User: The target is the phosphotransferase system HPr-like phosphotransfer protein from Bacillaceae.

Target sequence: MKKHMTFTLRNRISAATLMALSHRLKEEKRDVTFTLEQTSINADDTLSLISFFLVAPMNSTISLTCDEEDAEQVLYYVTQTILEENRPMANTSA

Starting nanobody, numbered sequentially along the chain: QVQLVETGGGLVQPGGSLRLSCTASGFTFSSSFMTWYRQAPGKQRELVAVINSSGSSTNYTDSVRGRFTISRDNTKNMVYLQMNSLKPEDTAVYYCNVFGNKSWGQGTQVTVSS

In silico complex, binder last:
């Protein structure tokens, strides 16, 4: 069974971050697909992953699909990599 | 079913220009990222350019950056590759595709003779 998650692309994500994520997911054999509109790419194709995130418009809603059994670990990796770099500015009241 | 027809290839001298066209059907073109790839004899197919669905952002492989321009016309379901300052190293069969799709059209041959 597949699990679907979404996030908003608020900042550019570095090639190094995407390479690290792609390699980690491939090493652990976790099948992850990113989708925007009618375009889907598998995270194990590192070059496509980097190109996808380079041309995706800012503030796009990107969906992520993975196997249900992988969902917690995939969310953790995505949170620690893509979402960490993709955080909006810190609260202005800091 | 995705259908892709590439045209515009030909023989050109180094320094010349060509404009490739791609007619696409069988999918929602205006919601899809589009790509150009090329394959030289004996080499793996390589990504040349990518354009997002609106055409607002593009990216290129380093060897063509500044010489090639990908563009699209969503009213005609067309993708283009303007190739300037062509080099013998650009000789290849050129393919358009929906980004991420694994099925290919026939491609169009570009030959740059030195």
């Amino acid at each position: 069974m597949k699990k679907h998650m979404t996030f908003t692309l608020r900042n550019r994500i570095s090639a190094a971050t995407l390479m690290a994520l792609s390699h980690r997911l491939k090493e652990e054999k976790r099948d992850v697909t990113f989708t925007l509109e009618q375009t889907s790419i598998n995270a194990d194709d590192t070059l496509s992953l980097i190109s996808f995130f380079l041309v995706a418009p800012m503030n796009s809603t990107i969906s992520l699909t993975c196997d249900e059994e992988d969902a917690e670990q995939v969310l953790y990796y995505v949170t620690q990599t893509i979402l960490e770099e993709n955080r909006p500015m810190a609260n202005t009241s800091a | 079913q995705v259908q892709l027809v590439e045209t515009g290839g030909g023989l050109v001298q180094p320094g010349g220009s060509l404009r490739l066209s791609c007619t696409a059907s069988g999918f929602t073109f205006s919601s899809s990222f589009m790509t150009w790839y090329r394959q030289a004899p004996g080499k793996q197919r390589e990504l040349v350019a990518v354009i997002n669905s609106s055409g607002s952002s593009t990216n290129y492989t380093d060897s063509v950056r500044g010489r090639f321009t990908i563009s699209r016309d969503n009213t005609k379901n067309m993708v283009y590759l303007q190739m300037n300052s062509l080099k013998p190293e650009d000789t290849a069969v050129y393919y358009c595709n929906v980004f991420g799709n694994k099925s290919w059209g026939q491609g169009t041959q570009v030959t740059v003779s030195s």

Advisor: All structures and binding effects here are a model's predictions, untested by experiment.

User: What does Asn59Asp, in the nanobody's CDR2, do?

Advisor: The variant is predicted to bind far more weakly than the starting design. Asn59 only grazes the target's Ser51, Leu54 and Val55, yet with Asp the model finds no reliable pose. A negative charge may be costly beside this largely nonpolar patch.

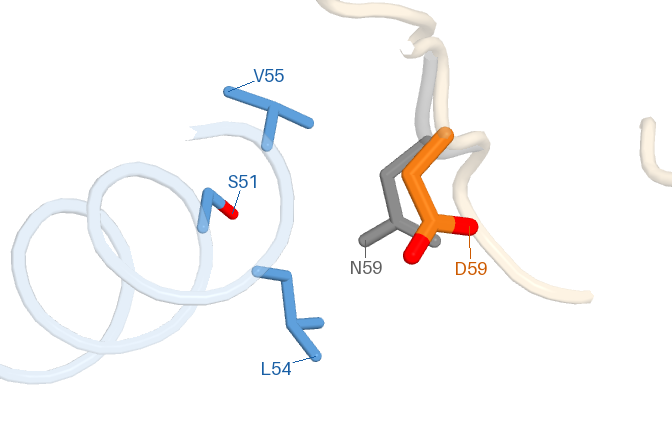
Asn59Asp overlaid on the earlier pose near target Ser51, Leu54 and Val55, with the old side chain gray, the new one orange and target residues blue. These views use one predicted model apiece and draw its polar contacts as dashes; the discussion ignores those that don't recur across predictions.

User: How about Phe99Tyr in CDR3?

Advisor: It is far inferior by the score, so the starting design remains the current lead. Phe99 rests against the target's Thr39, Ile41, Ser48, Ser51 and Phe52, while the Tyr variant has no dependable placement. Tyr adds only a hydroxyl, which may lack room or a hydrogen-bond partner here.

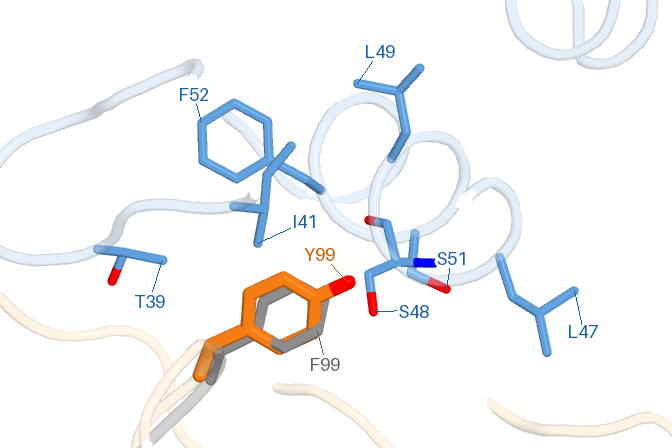
Phe99Tyr overlaid on the earlier pose, with target Thr39, Ile41, Ser48, Ser51 and Phe52.

User: And Phe33Tyr in CDR1?

Advisor: By the model, this variant is much less likely to bind. Phe33 nestles among the target's Leu36, Thr39, Phe52, Val55 and Ala56 and makes a backbone hydrogen bond to Thr39. With Tyr, the complex becomes uncertain, plausibly because this mostly hydrophobic pocket cannot accommodate a polar tip.

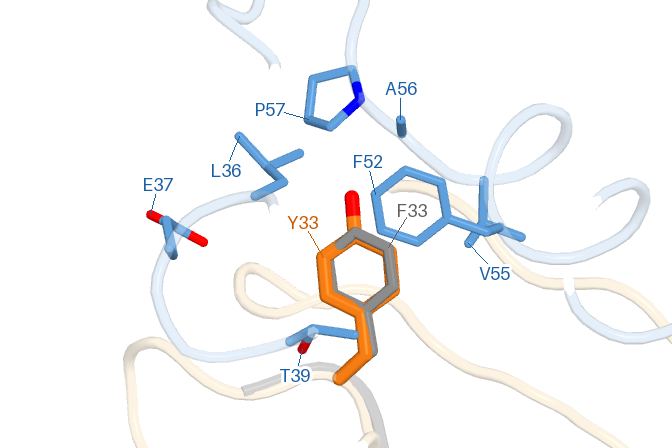
Phe33Tyr overlaid on the earlier pose, with target Leu36, Thr39, Phe52, Val55 and Ala56.

User: What happens with Thr28Arg, also in CDR1?

Advisor: Predicted binding is much weaker, and the current lead is unchanged. Thr28 just brushes the target's Gln38, and the Arg variant cannot be placed with confidence. So light a contact does not explain the loss.

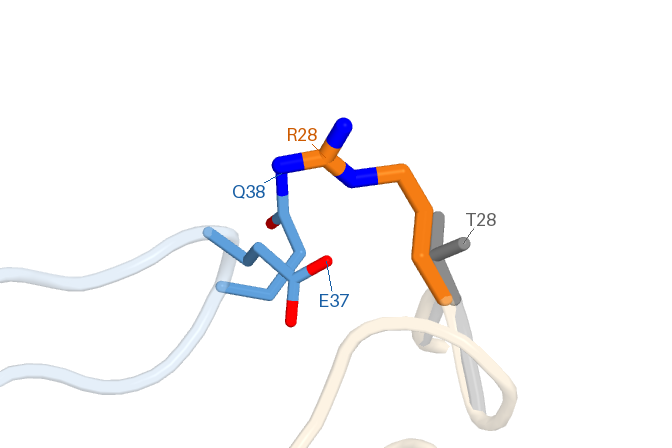
Thr28Arg overlaid on the earlier pose, near target Glu37 and Gln38.

User: What comes of Ser57Arg in CDR2?

Advisor: It is predicted to bind more tightly and becomes the current lead. Ser57 lies against the target's Val55. Arg keeps that contact and adds a hydrogen bond to the backbone of target Leu54. Its reach seems to outweigh both a nearby like charge, target Arg12, and the loss of contact between the nanobody's Phe33 and target Ala56.

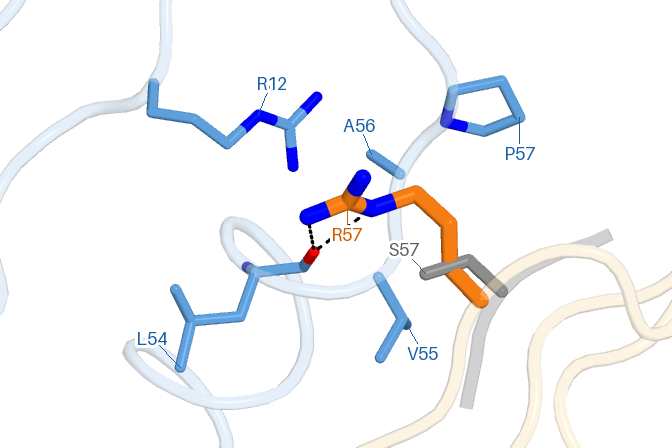
Ser57Arg, with target Arg12, Leu54 and Val55.

User: With Arg57 in place, what does Gly100Ser in CDR3 do?

Advisor: This mutation is superior by the score and joins the current lead. Gly100 hardly meets the target's Ser40, whereas Ser100 hydrogen-bonds to that residue's backbone. The nanobody's Phe33 also regains contact with target Ala56. A small polar side chain appears to suit this strand of the target.

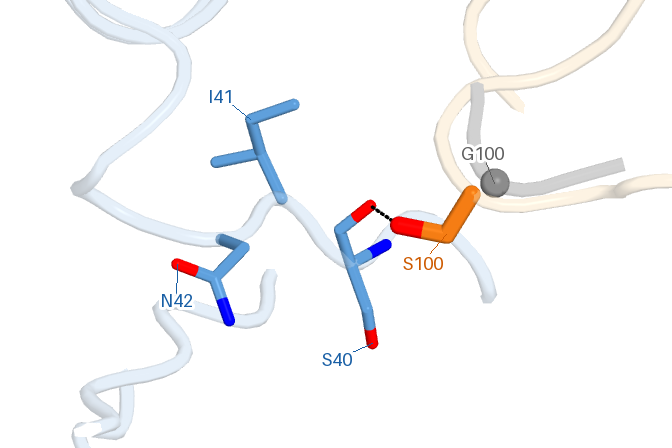
Gly100Ser, with target Ser40, Ile41 and Asn42.

User: What if the next round keeps Ser100 and makes the reversion Arg57Ser?

Advisor: That variant is far inferior to the current lead by the score, so Arg57 stays. Ser hydrogen-bonds to the backbone of target Val55 instead of Leu54, and the nanobody shifts. Its Tyr37, Asn59 and Phe99 gain contacts with target Leu47, Leu54 and Ser51, respectively. However, its Ser31 loses packing and a backbone hydrogen bond with target Gln38, and its Phe33 loses the bond to Thr39. Arg57 may therefore help hold CDR1 in position.

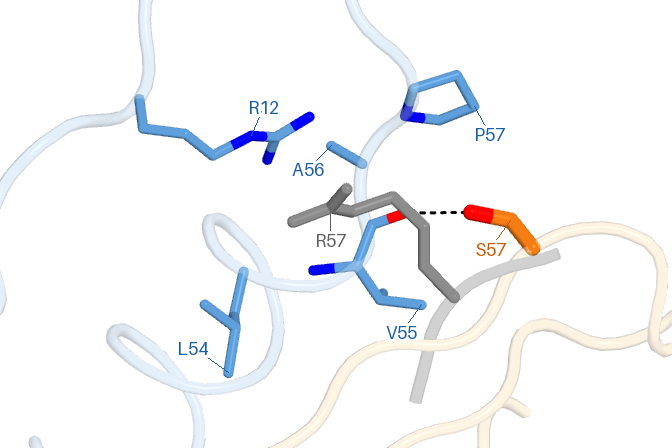
Arg57Ser, with target Arg12, Leu54 and Val55.

User: How does Phe33Ala fare?

Advisor: It is predicted to bind much more weakly, and no credible pose emerges. A methyl group cannot span the target's Leu36, Phe52, Val55 and Ala56 as the ring does, so the pocket is probably left underfilled.

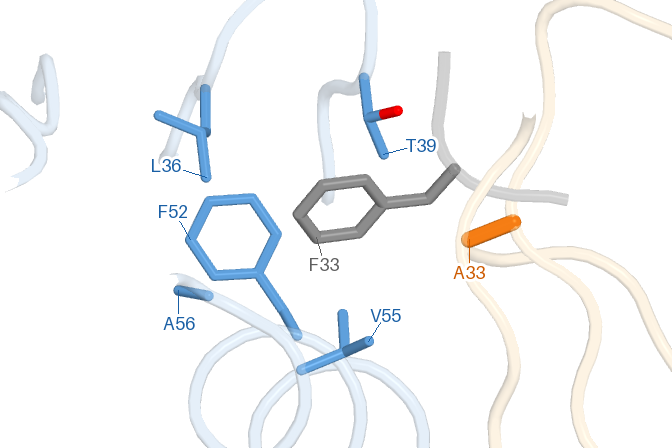
Phe33Ala, with target Leu36, Thr39, Phe52, Val55 and Ala56.

User: And Arg57Phe?

Advisor: The model rates it much less likely to bind and cannot settle on a pose. Phe removes the like charge near target Arg12, but its ring cannot donate a hydrogen bond to the backbone of target Leu54. That bond may matter more than the repulsion.

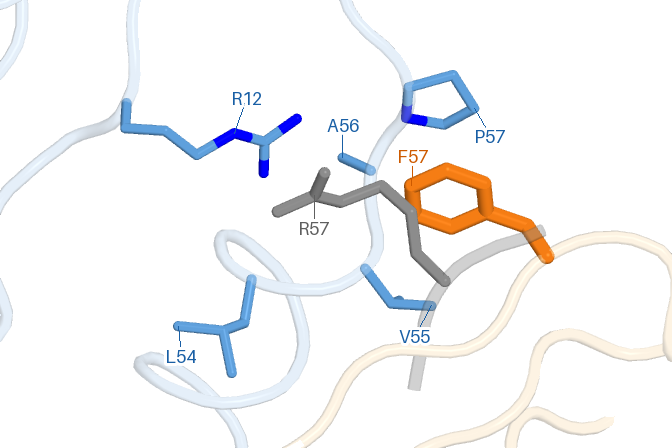
Arg57Phe, with target Arg12, Leu54 and Val55.

User: What about Val50Leu in CDR2?

Advisor: By the score, it is far inferior to the current lead. Both Val and Leu sit against the target's Ser51 and Val55, but with Leu the nanobody's Phe33 loses touch with target Ala56. The larger side chain may crowd the interface, although that contact alone hardly accounts for the size of the drop.

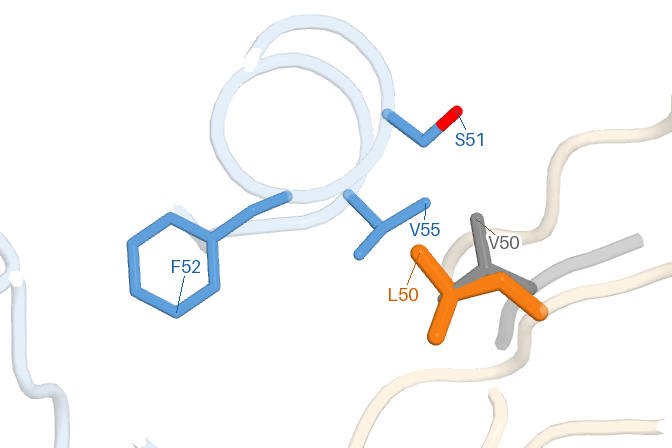
Val50Leu, with target Ser51, Phe52 and Val55.

User: What is the effect of Thr58Tyr in the same loop?

Advisor: Predicted binding is weaker, so Thr58 stays. Either side chain only skims the target's Val55, but the pose moves with Tyr. The nanobody's framework residues Tyr37 and Arg45 now meet target Leu47, and the nanobody's own Leu47 meets target Ser51. Meanwhile, its Ser31 loses packing and hydrogen bonding with target Gln38, and its Phe33 leaves target Leu36. The framework contacts apparently do not make up for those of CDR1.

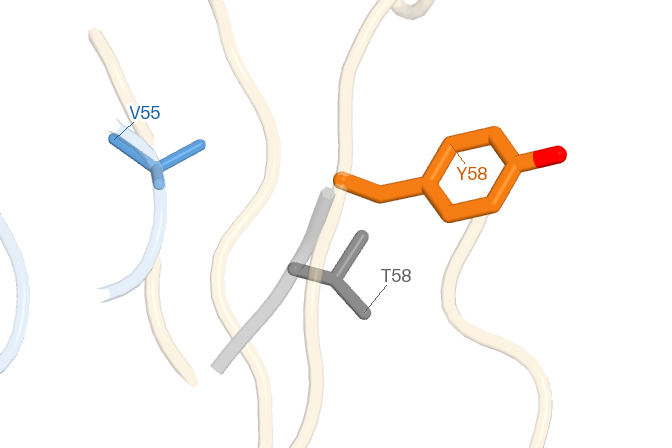
Thr58Tyr, with target Val55.

User: How does Arg57Ile compare?

Advisor: It is far less likely to bind, by the model, and its placement is unreliable. Ile could in principle pack against target Val55, but it has neither Arg's length nor a side-chain donor for the backbone of target Leu54. As with Phe, hydrophobicity alone seems insufficient.

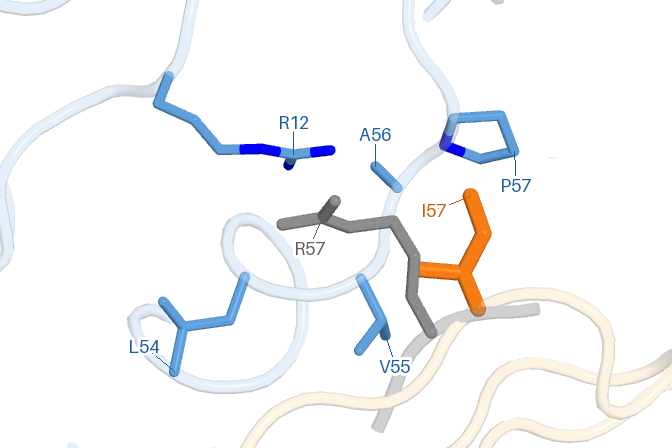
Arg57Ile, with target Arg12, Leu54 and Val55.

User: What does Ser32Thr in CDR1 do?

Advisor: The variant is predicted to bind more tightly, and Thr32 joins Arg57 and Ser100 in the current lead. Ser and Thr both make only glancing contact with the target's Gln38 and Thr39, so the contacts do not explain the gain. The branched side chain might steady the loop between the nanobody's Ser31 and Phe33.

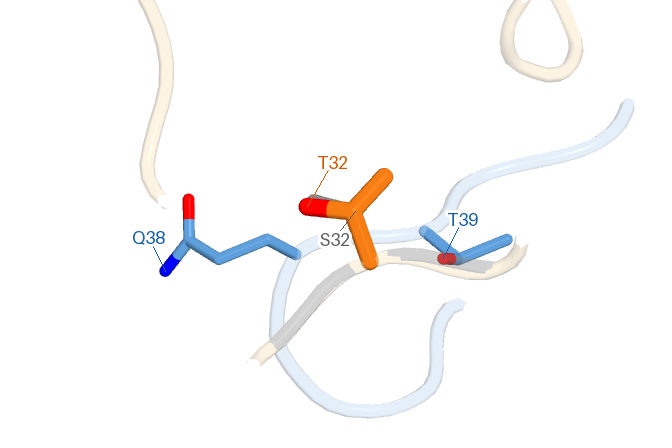
Ser32Thr, with target Gln38 and Thr39.

User: On that background, what about Phe33Thr?

Advisor: It is far inferior by the score, with no trustworthy pose. In the current lead, Phe33 contacts the target's Thr39, Phe52, Val55 and Ala56 and keeps its backbone hydrogen bond to Thr39. Thr is both smaller and more polar. Together with Tyr and Ala, it suggests that the pocket needs bulk without a hydroxyl.

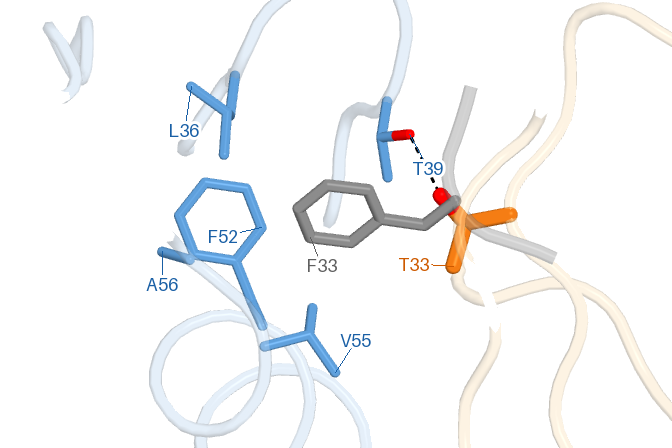
Phe33Thr, with target Leu36, Thr39, Phe52, Val55 and Ala56.

User: And Thr58Pro?

Advisor: Binding is predicted to be far weaker. The faint contact of Thr58 with target Val55 disappears, and Pro makes no consistent contact with the target. Pro restricts the backbone and removes its amide hydrogen, so it may distort the segment carrying the nanobody's Arg57. As with Tyr, the effect is probably indirect.

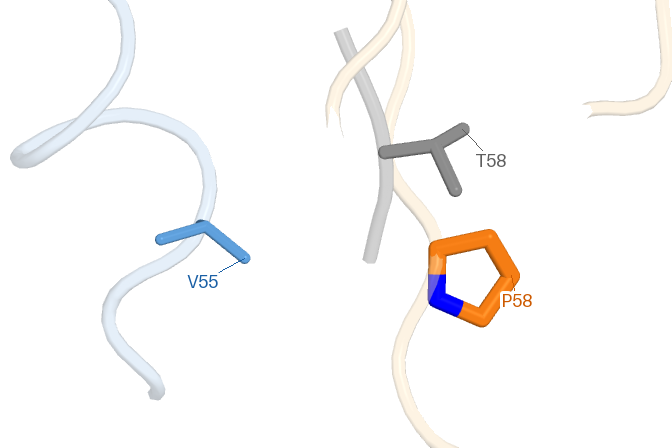
Thr58Pro, with target Val55.

User: What does Arg57Ser do now that Thr32 is present?

Advisor: By the model, it is much less likely to bind than the current lead. Here Arg57 lies against the target's Arg12 and Val55 and hydrogen-bonds to the Leu54 backbone, while the Ser variant yields no convincing pose. Thr32 and Ser100 apparently cannot compensate for losing Arg's reach.

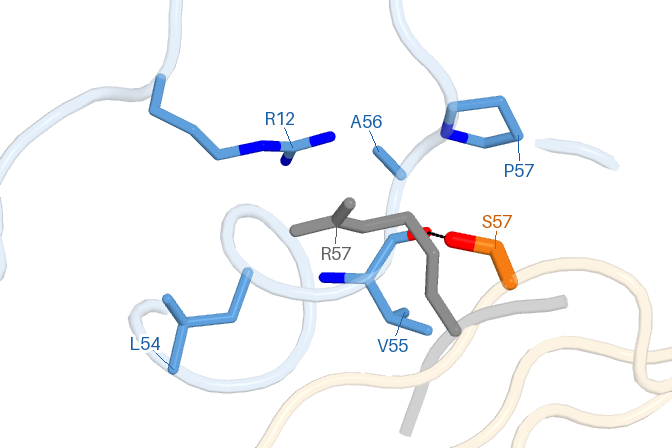
Arg57Ser in the design carrying Thr32, with target Arg12, Leu54 and Val55.

User: Which design is best overall?

Advisor: It is the one carrying Ser32Thr, Ser57Arg and Gly100Ser. It is predicted to bind far more tightly than the starting design, and its interface is modelled with confidence.

Final sequence: QVQLVETGGGLVQPGGSLRLSCTASGFTFSSTFMTWYRQAPGKQRELVAVINSSGSRTNYTDSVRGRFTISRDNTKNMVYLQMNSLKPEDTAVYYCNVFSNKSWGQGTQVTVSS

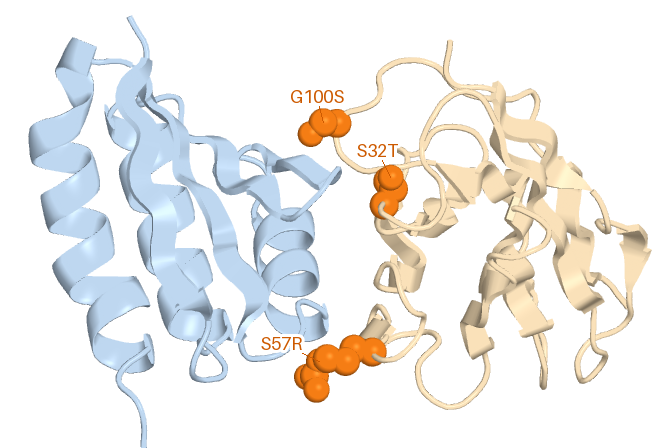
The whole final complex, with the target pale blue, the nanobody pale orange and the side chains changed by Ser32Thr, Ser57Arg and Gly100Ser as orange spheres.

User: What does this target want from a binder?

Advisor: The predictions favor a nonpolar core on the target's Thr39 to Ile41 strand segment and the helix bearing Ser48, Ser51, Phe52 and Val55. The nanobody supplies it with Phe at positions 33 and 99 and a compact Val at 50.

Around that core, they favor hydrogen bonds, many to the target's backbone. The nanobody's long Arg57 reaches target Leu54, and its small, polar Ser100 reaches Ser40. Its Ser31 pairs with target Gln38, Asn52 with Val55, Ser53 with Glu37 and Asn59 with Ser51, although Ser31, Asn52 and Ser53 are untested by mutation. Thr is preferred to Ser at nanobody position 32, for reasons that remain unclear.

In the nanobody, the predictions argue against adding a hydroxyl to either core Phe, shrinking residue 33, enlarging Val50 to Leu, or replacing Arg57 with a short or hydrophobic side chain. Even lightly contacting positions call for care, since Arg at 28, Tyr or Pro at 58 and Asp at 59 all weaken predicted binding.